Nanobody design against the nucleotidyl transferase AbiEii toxin

Target, the AbiEii toxin of a type IV toxin-antitoxin system from Verrucomicrobiota: MEGETREELTRPPDDRDVAALARELNRLGARYVVIGGVAINRLGFVRATDDLDLLIARDLVNQRLVRKALEILPDKAVRELDEREDLAAWVVVRINDEITVDLMTEATGIGYDEAERYIEWQEVQGVRVPFANAELMLRFKQGWRDKDAMDRKYLEERRNSPPKEP

Starting nanobody, numbered sequentially along the chain: QVKLQESGGGLVQPGESLTLSCAVSVRVDSFNVVGWYRQAPGKQREMVASITRGGSLDYLDSVKGRFTVSRDNTKNTVKLQMNSLKPEDTAIYYCNAQKKGYYILLDYWGQGTQVTVSS

The predicted pose of the binder on its target:
Amino acid sequence: MEGETREELTRPPDDRDVAALARELNRLGARYVVIGGVAINRLGFVRATDDLDLLIARDLVNQRLVRKALEILPDKAVRELDEREDLAAWVVVRINDEITVDLMTEATGIGYDEAERYIEWQEVQGVRVPFANAELMLRFKQGWRDKDAMDRKYLEERRNSPPKEP
Amino acid sequence: QVKLQESGGGLVQPGESLTLSCAVSVRVDSFNVVGWYRQAPGKQREMVASITRGGSLDYLDSVKGRFTVSRDNTKNTVKLQMNSLKPEDTAIYYCNAQKKGYYILLDYWGQGTQVTVSS
Repeated sequence: MEGETREELTRPPDDRDVAALARELNRLGARYVVIGGVAINRLGFVRATDDLDLLIARDLVNQRLVRKALEILPDKAVRELDEREDLAAWVVVRINDEITVDLMTEATGIGYDEAERYIEWQEVQGVRVPFANAELMLRFKQGWRDKDAMDRKYLEERRNSPPKEP
Repeated sequence: QVKLQESGGGLVQPGESLTLSCAVSVRVDSFNVVGWYRQAPGKQREMVASITRGGSLDYLDSVKGRFTVSRDNTKNTVKLQMNSLKPEDTAIYYCNAQKKGYYILLDYWGQGTQVTVSS
């Protein structure tokens, strides 16, 4: 009996989702970096994105703070995760609430302790949010997907010719 | 700690066969879906073959009839039998295992094994 999943009913995340989750993550003192398509959008290459990707520090204390923050989402989907599950044991932990949040403790061999040096803090609806900068995103985009190639091209151009802030 | 370890890759001639094996460090029947993906240079990673806990099979169209996925719950292995290999089958092949709940997907990958079919 292969059951239905919530994933078929999710909606794309928007800035309100990013701000709300970041507000709670920050309040709890969680250590995280926003990566993936949402981070690319904040660097100025706007395209559709299906989920919110977080690179989180791997220690169990931080994992619990992240799990607690995710309880603000309407379905409280994170509660399905066994309390003893170590998120660092999986490449990606996908949480399909009203929006999809992907958690990872490492991307392309890079963990939070290394990624922390590449955080570019930006304000989203009044909330300070830690985003991966262009350099870090280029290291993550070594994959072989068509949209990764476009992201790599934009990131290389931005690193070489950064836009002026309005 | 879940570990997936692939073996059986190598260099072969067109028309030959290979068997890939994935050793799983926990009971393989604890996963809802296990299977194989591949990624060739310049292409997206794609599903090649999968088998559900209940035994349902899914195959990439271009490998149907040539490739067979199987699971051995006694040996905790997932195998991919690859027959009639073609140069376009050249890729890194990855073992994949998934636990699925209604809300949560846990997804794990092996490190990959290279399959090269000479042209």

All structures and binding effects described here are computed predictions, and nothing has been measured.

1. The starting nanobody is the first template. In its CDR3, Y103 rests against target R6, D75, A77 and E80, and L105 touches target R94 and pairs with its backbone. What does Y103R+L105I do? Result: Predicted binding is about the same, and the template stays. R103 gains a salt bridge to target E80 but sits near the like-charged R6, while binder residues 102 and 104 lose backbone hydrogen bonds to E80. I105 keeps the R94 contacts. The gains and losses may cancel.

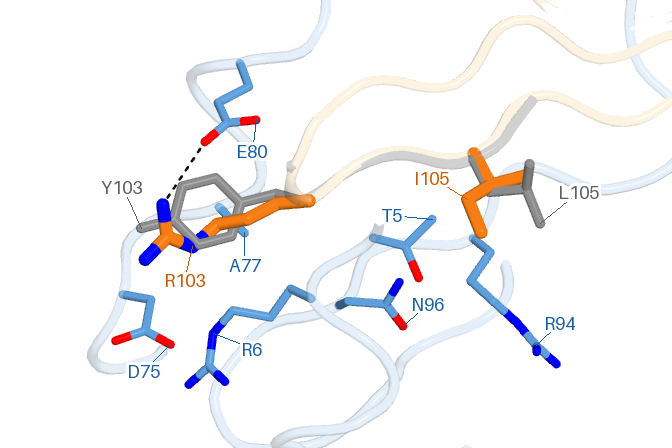
Y103R+L105I near target R6, E80 and R94, with old side chains gray, new ones orange and target residues blue. These views use one predicted model apiece and draw its polar contacts as dashes; the discussion ignores those that don't recur across predictions.

2. Binder T52 in CDR2 touches target E2, G101 in CDR3 grazes target T5 and E80, and Y103 lies between target R6 and E80. How does T52N+G101R+Y103L fare? Result: The variant is predicted to bind more weakly and has no reliable placement on the target. Replacing glycine may strain the loop, or leucine may cover less surface than tyrosine, but the changes cannot be separated.

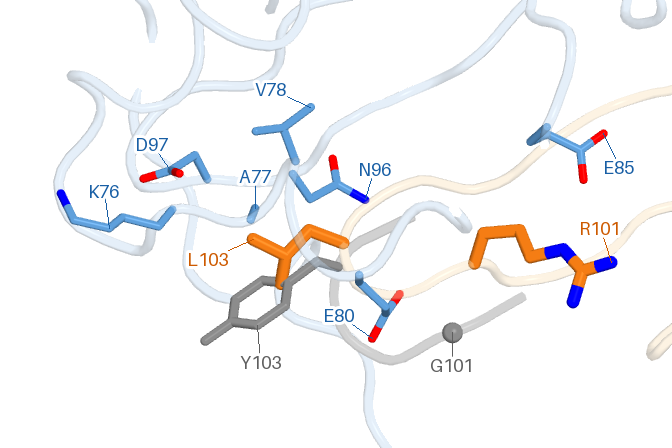
G101R and Y103L, overlaid on the template's pose, near target A77, E80 and N96.

3. In CDR1, F31 leans on target W90, while in CDR3, I104 nestles against target E80, L81 and I95. What follows from F31L+I104R? Result: It is predicted to bind far more weakly, and no convincing complex forms. A long, charged arginine probably fits poorly beside target L81 and I95, though losing the aromatic ring at binder position 31 may also matter.

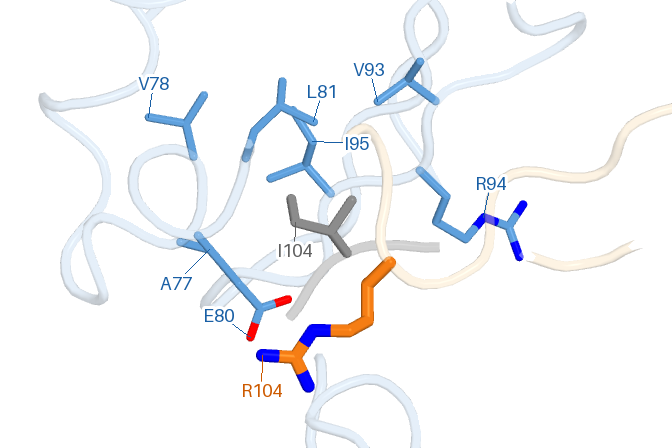
I104R, overlaid on the template's pose, among target E80, L81 and I95.

4. Binder R53 in CDR2 makes no lasting contact with the target. What happens with R53Q? Result: Predicted binding is essentially unchanged, so the template is kept. Q53 also stays clear of the target, which likely explains why its charge matters little. Binder Q39 loses its contact with target W144, at no evident cost.

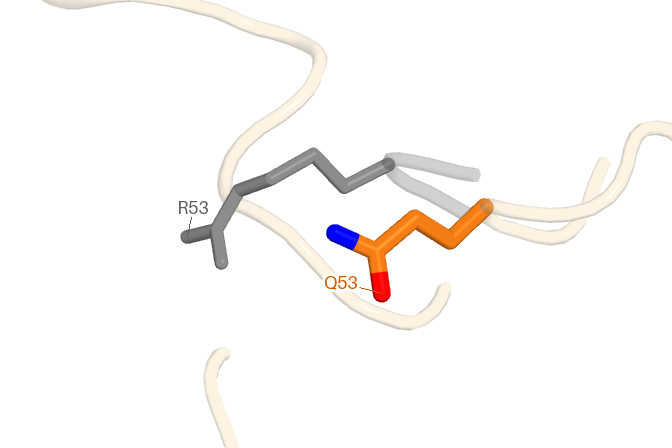
R53Q, with no target residue close enough to be drawn.

5. The ring of binder Y103 lies against target R6, D75, A77 and E80. How does this mixed patch respond to Y103D? Result: The variant is predicted to bind far more weakly, with no dependable pose. Aspartate probably gives up the ring's broad packing while bringing negative charge close to target D75 and E80.

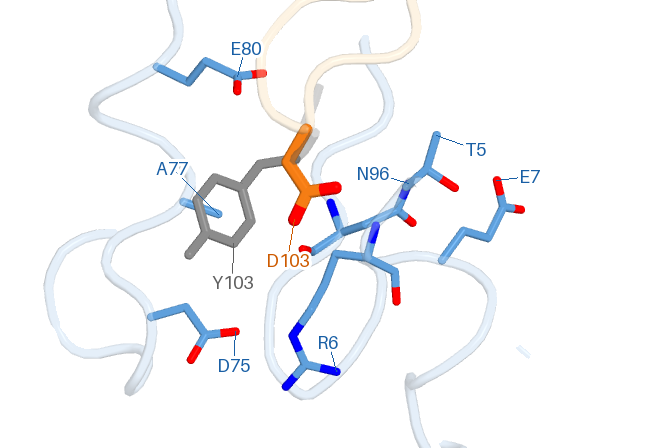
Y103D, overlaid on the template's pose, near target R6, D75 and E80.

6. Binder N32 in CDR1 has no steady partner on the target. What is the effect of N32R? Result: The nanobody is predicted to bind more weakly, and its placement becomes uncertain. The contacts do not explain this, although a large, charged side chain might disturb the binder's own loops.

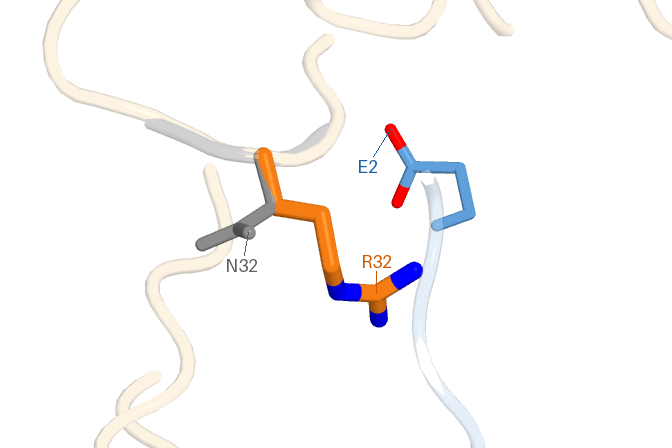
N32R, overlaid on the template's pose, with target E2.

7. Within CDR3, I104 touches target E80, L81 and I95, and L106 touches target E85, W90 and V93. What comes of the two aromatic rings in I104Y+L106W? Result: This pair is predicted to bind far more weakly and yields no trustworthy pose. Both positions face the same largely nonpolar stretch of the target, which may lack room for one or both rings.

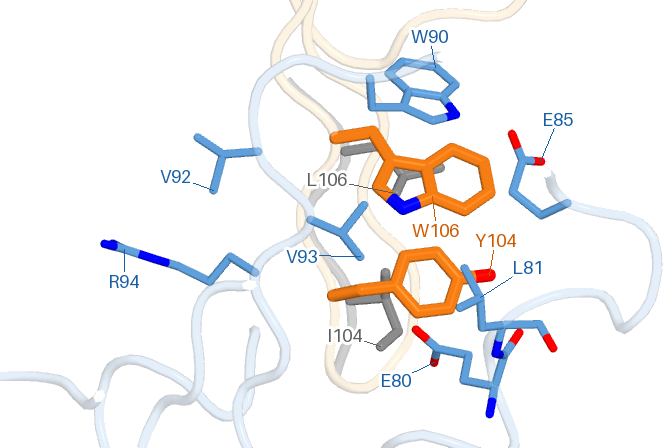
I104Y+L106W, overlaid on the template's pose, near target L81, W90 and V93.

8. Besides packing against target E80, L81 and I95, binder I104 makes a backbone hydrogen bond to E80. What about I104T alone? Result: The variant is predicted to bind more tightly and becomes the template. T104 retains the backbone bond and the contacts with L81 and I95, and its hydroxyl adds a hydrogen bond to E80. A small, branched, polar side chain seems to suit this border between acidic and nonpolar surface.

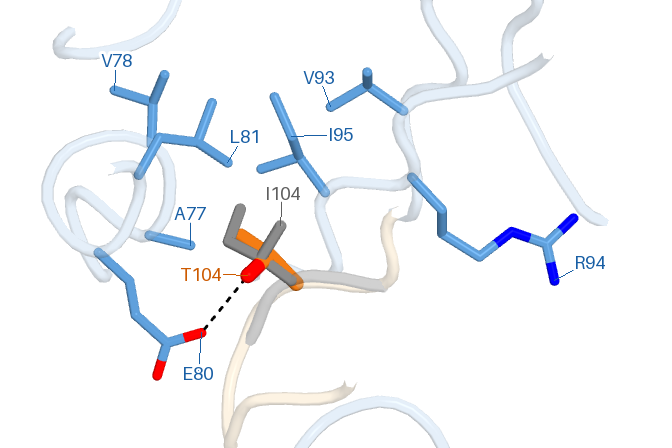
I104T beside target E80, L81 and I95.

9. In CDR3, K99 lies against target W90, and L105 pairs with the backbone of target R94. Where does K99N+L105D lead? Result: It is predicted to bind far more weakly than the template, with no credible docking. Although aspartate could attract R94, it is poor at forming extended strands and may upset the backbone pairing. Shortening binder residue 99 could also contribute.

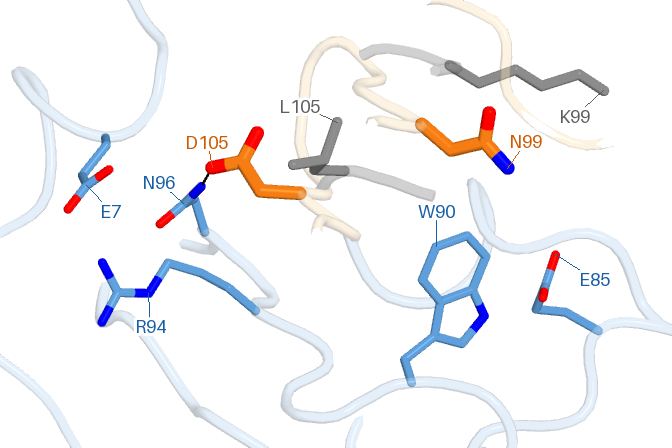
K99N+L105D near target W90, R94 and N96.

10. Binder K99 touches target W90, and L106 now sits against target L81, E85, W90 and V93. How do the conservative changes K99R+L106I play out? Result: The variant is predicted to bind far more tightly and takes over as the template. The pose shifts: I106 keeps L81, E85 and V93, R99 only brushes E85, and neither touches W90. Binder Y108 gains packing and a hydrogen bond with target E85, and binder R45 meets target W144. Meanwhile, binder F31, D107 and Y108 lose contacts with target W90, V91 and A89, respectively. Isoleucine's preference for strands may help reseat the loop, but neither change can be credited alone.

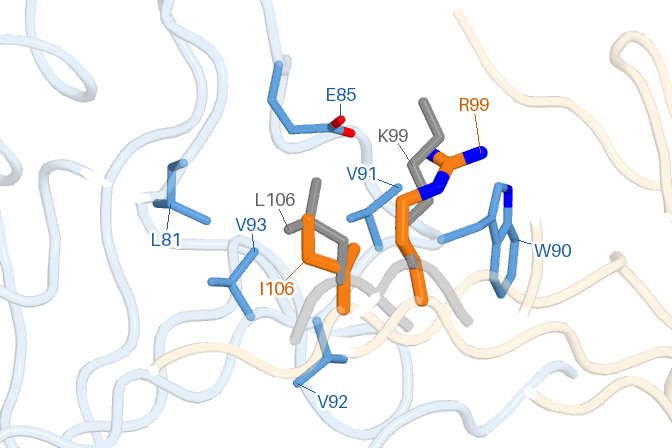
K99R+L106I near target L81, E85, W90 and V93.

11. Binder R53 is away from the interface, whereas Y102 and Y103 both rest on target R6 and make backbone hydrogen bonds to target E80. What does R53Y+Y102R+Y103E bring? Result: The nanobody is predicted to bind far more weakly, and no pose can be trusted. R102 may be repelled by target R6, and E103 by target D75 and E80, echoing Y103D. The share of each change is unknown.

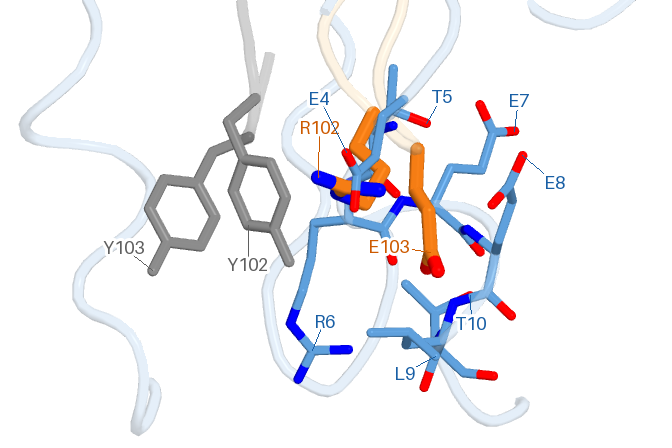
Y102R and Y103E, overlaid on the template's pose, near target E4, T5 and R6.

12. Binder T104 hydrogen-bonds to target E80 and touches target L81 and I95. What happens when T104V replaces its hydroxyl with a methyl group? Result: The variant is predicted to bind far more weakly. V104 keeps the backbone bond and the L81 contact but loses the side-chain bond and I95. The pose moves, and binder R45 leaves target W144. In this template, the hydroxyl appears to help hold the loop in place.

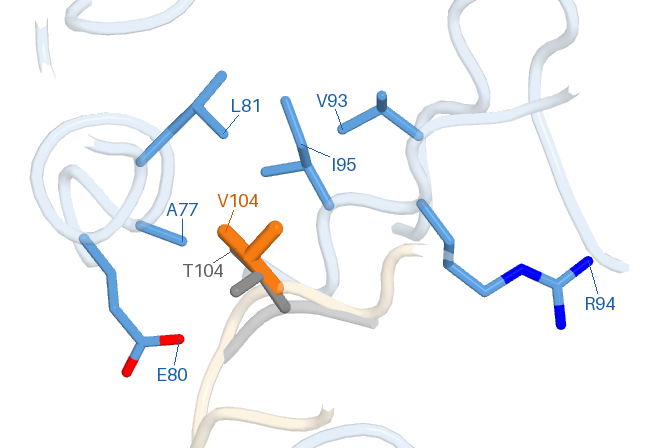
T104V near target E80, L81 and I95.

13. Binder N32 has no steady target contact, Y103 covers target R6, D75, A77 and E80, and L105 pairs with target R94. How does N32S+Y103W+L105Y compare? Result: It is predicted to bind far more weakly. S32 stays clear, W103 keeps the tyrosine's contacts, and Y105 adds packing against R94, so the local contacts do not explain the drop. The larger rings may drive the accompanying shift in pose, which separates binder R45 from target W144.

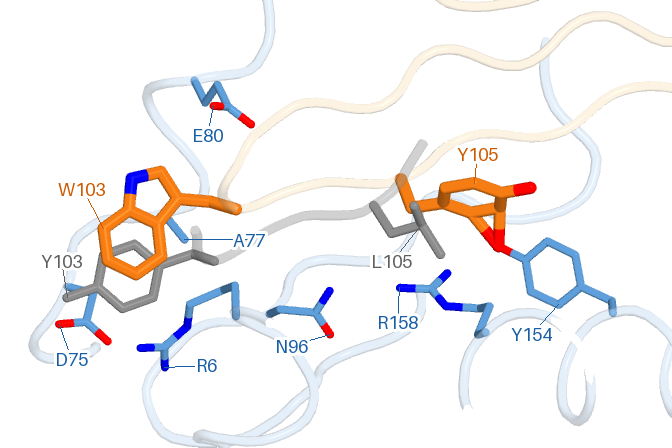
Y103W and L105Y near target R6, E80 and N96.

14. Binder N32 remains off the interface, T104 contacts target E80, L81 and I95, and D107 in CDR3 pairs with the backbone of target V92. What is the outcome of N32D+T104V+D107Q? Result: The variant is predicted to bind more tightly and is adopted as the template. D32 has no steady contact, V104 packs against E80 and keeps its backbone bond, and Q107 still pairs with V92. In a shifted pose, binder framework residues V2 and K3 engage target W90, and Q44 hydrogen-bonds to target D148, while R45 leaves target W144 and Q111 leaves W90. Since T104V alone was strongly unfavorable, N32D, D107Q or both probably compensate, perhaps through these framework contacts.

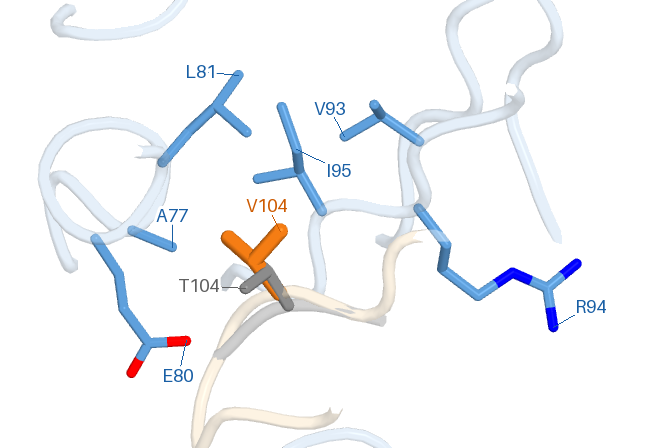
T104V near target A77, E80 and L81.

15. In CDR3, Y102 lies along target E4, T5 and R6, L105 pairs with target R94, and Y108 hydrogen-bonds to target E85 and touches V91. What results from Y102R+L105Q+Y108R? Result: This combination is predicted to bind far more weakly, with no well-defined pose. Losing two packed rings and placing arginine near target R6 are plausible causes, though none is tested alone.

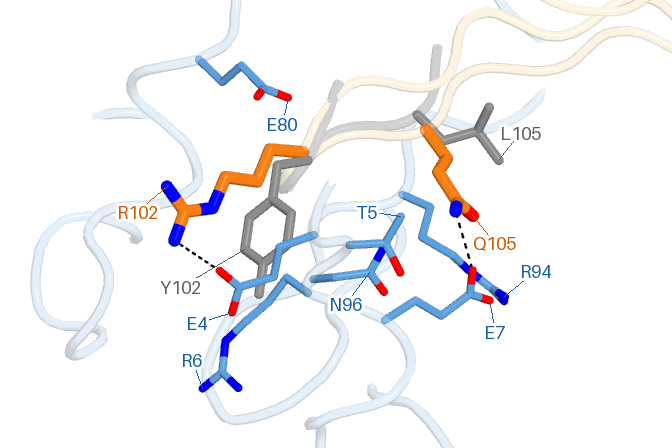
Y102R and L105Q near target T5, R6 and R94.

The best design is variant 14, which carries N32D+K99R+I104V+L106I+D107Q relative to the start. It has a confidently modelled interface and is predicted to bind far more tightly than the starting nanobody.

Its sequence: QVKLQESGGGLVQPGESLTLSCAVSVRVDSFDVVGWYRQAPGKQREMVASITRGGSLDYLDSVKGRFTVSRDNTKNTVKLQMNSLKPEDTAIYYCNAQRKGYYVLIQYWGQGTQVTVSS

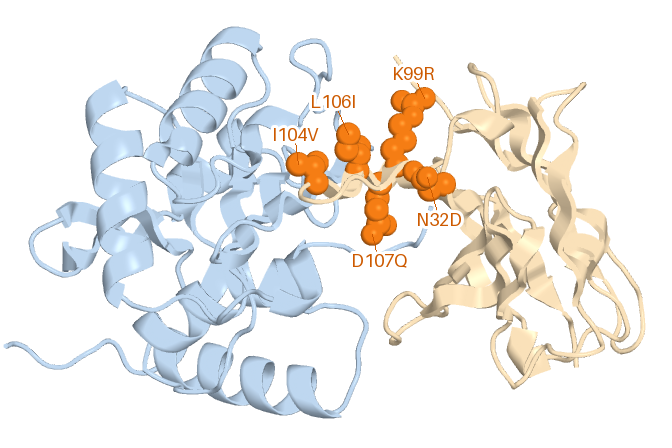
The whole final complex, with the target pale blue, the binder pale orange and side chains that differ from the start as orange spheres.

What does this target want from a binder? The predictions favor an extended CDR3 whose backbone, at binder positions 103, 105, 107 and 109, pairs with target N96, R94, V92 and W90. They favor keeping tyrosines at 102 and 103, around target R6 and E80, and at 108, beside target E85. Position 104 suits a compact, branched residue: threonine, or valine when accompanied by N32D+D107Q. Leucine or isoleucine serves at 105, and isoleucine at 106, introduced with R99, fits against target L81 and V93. The framework adds contacts with target W90, W144 and D148.

The predictions argue against aspartate at binder position 103 and arginine at 32. On evidence from combined changes only, they also disfavor glutamate at 103, arginine at 102, aspartate or glutamine at 105, and bulky side chains at 104 to 106.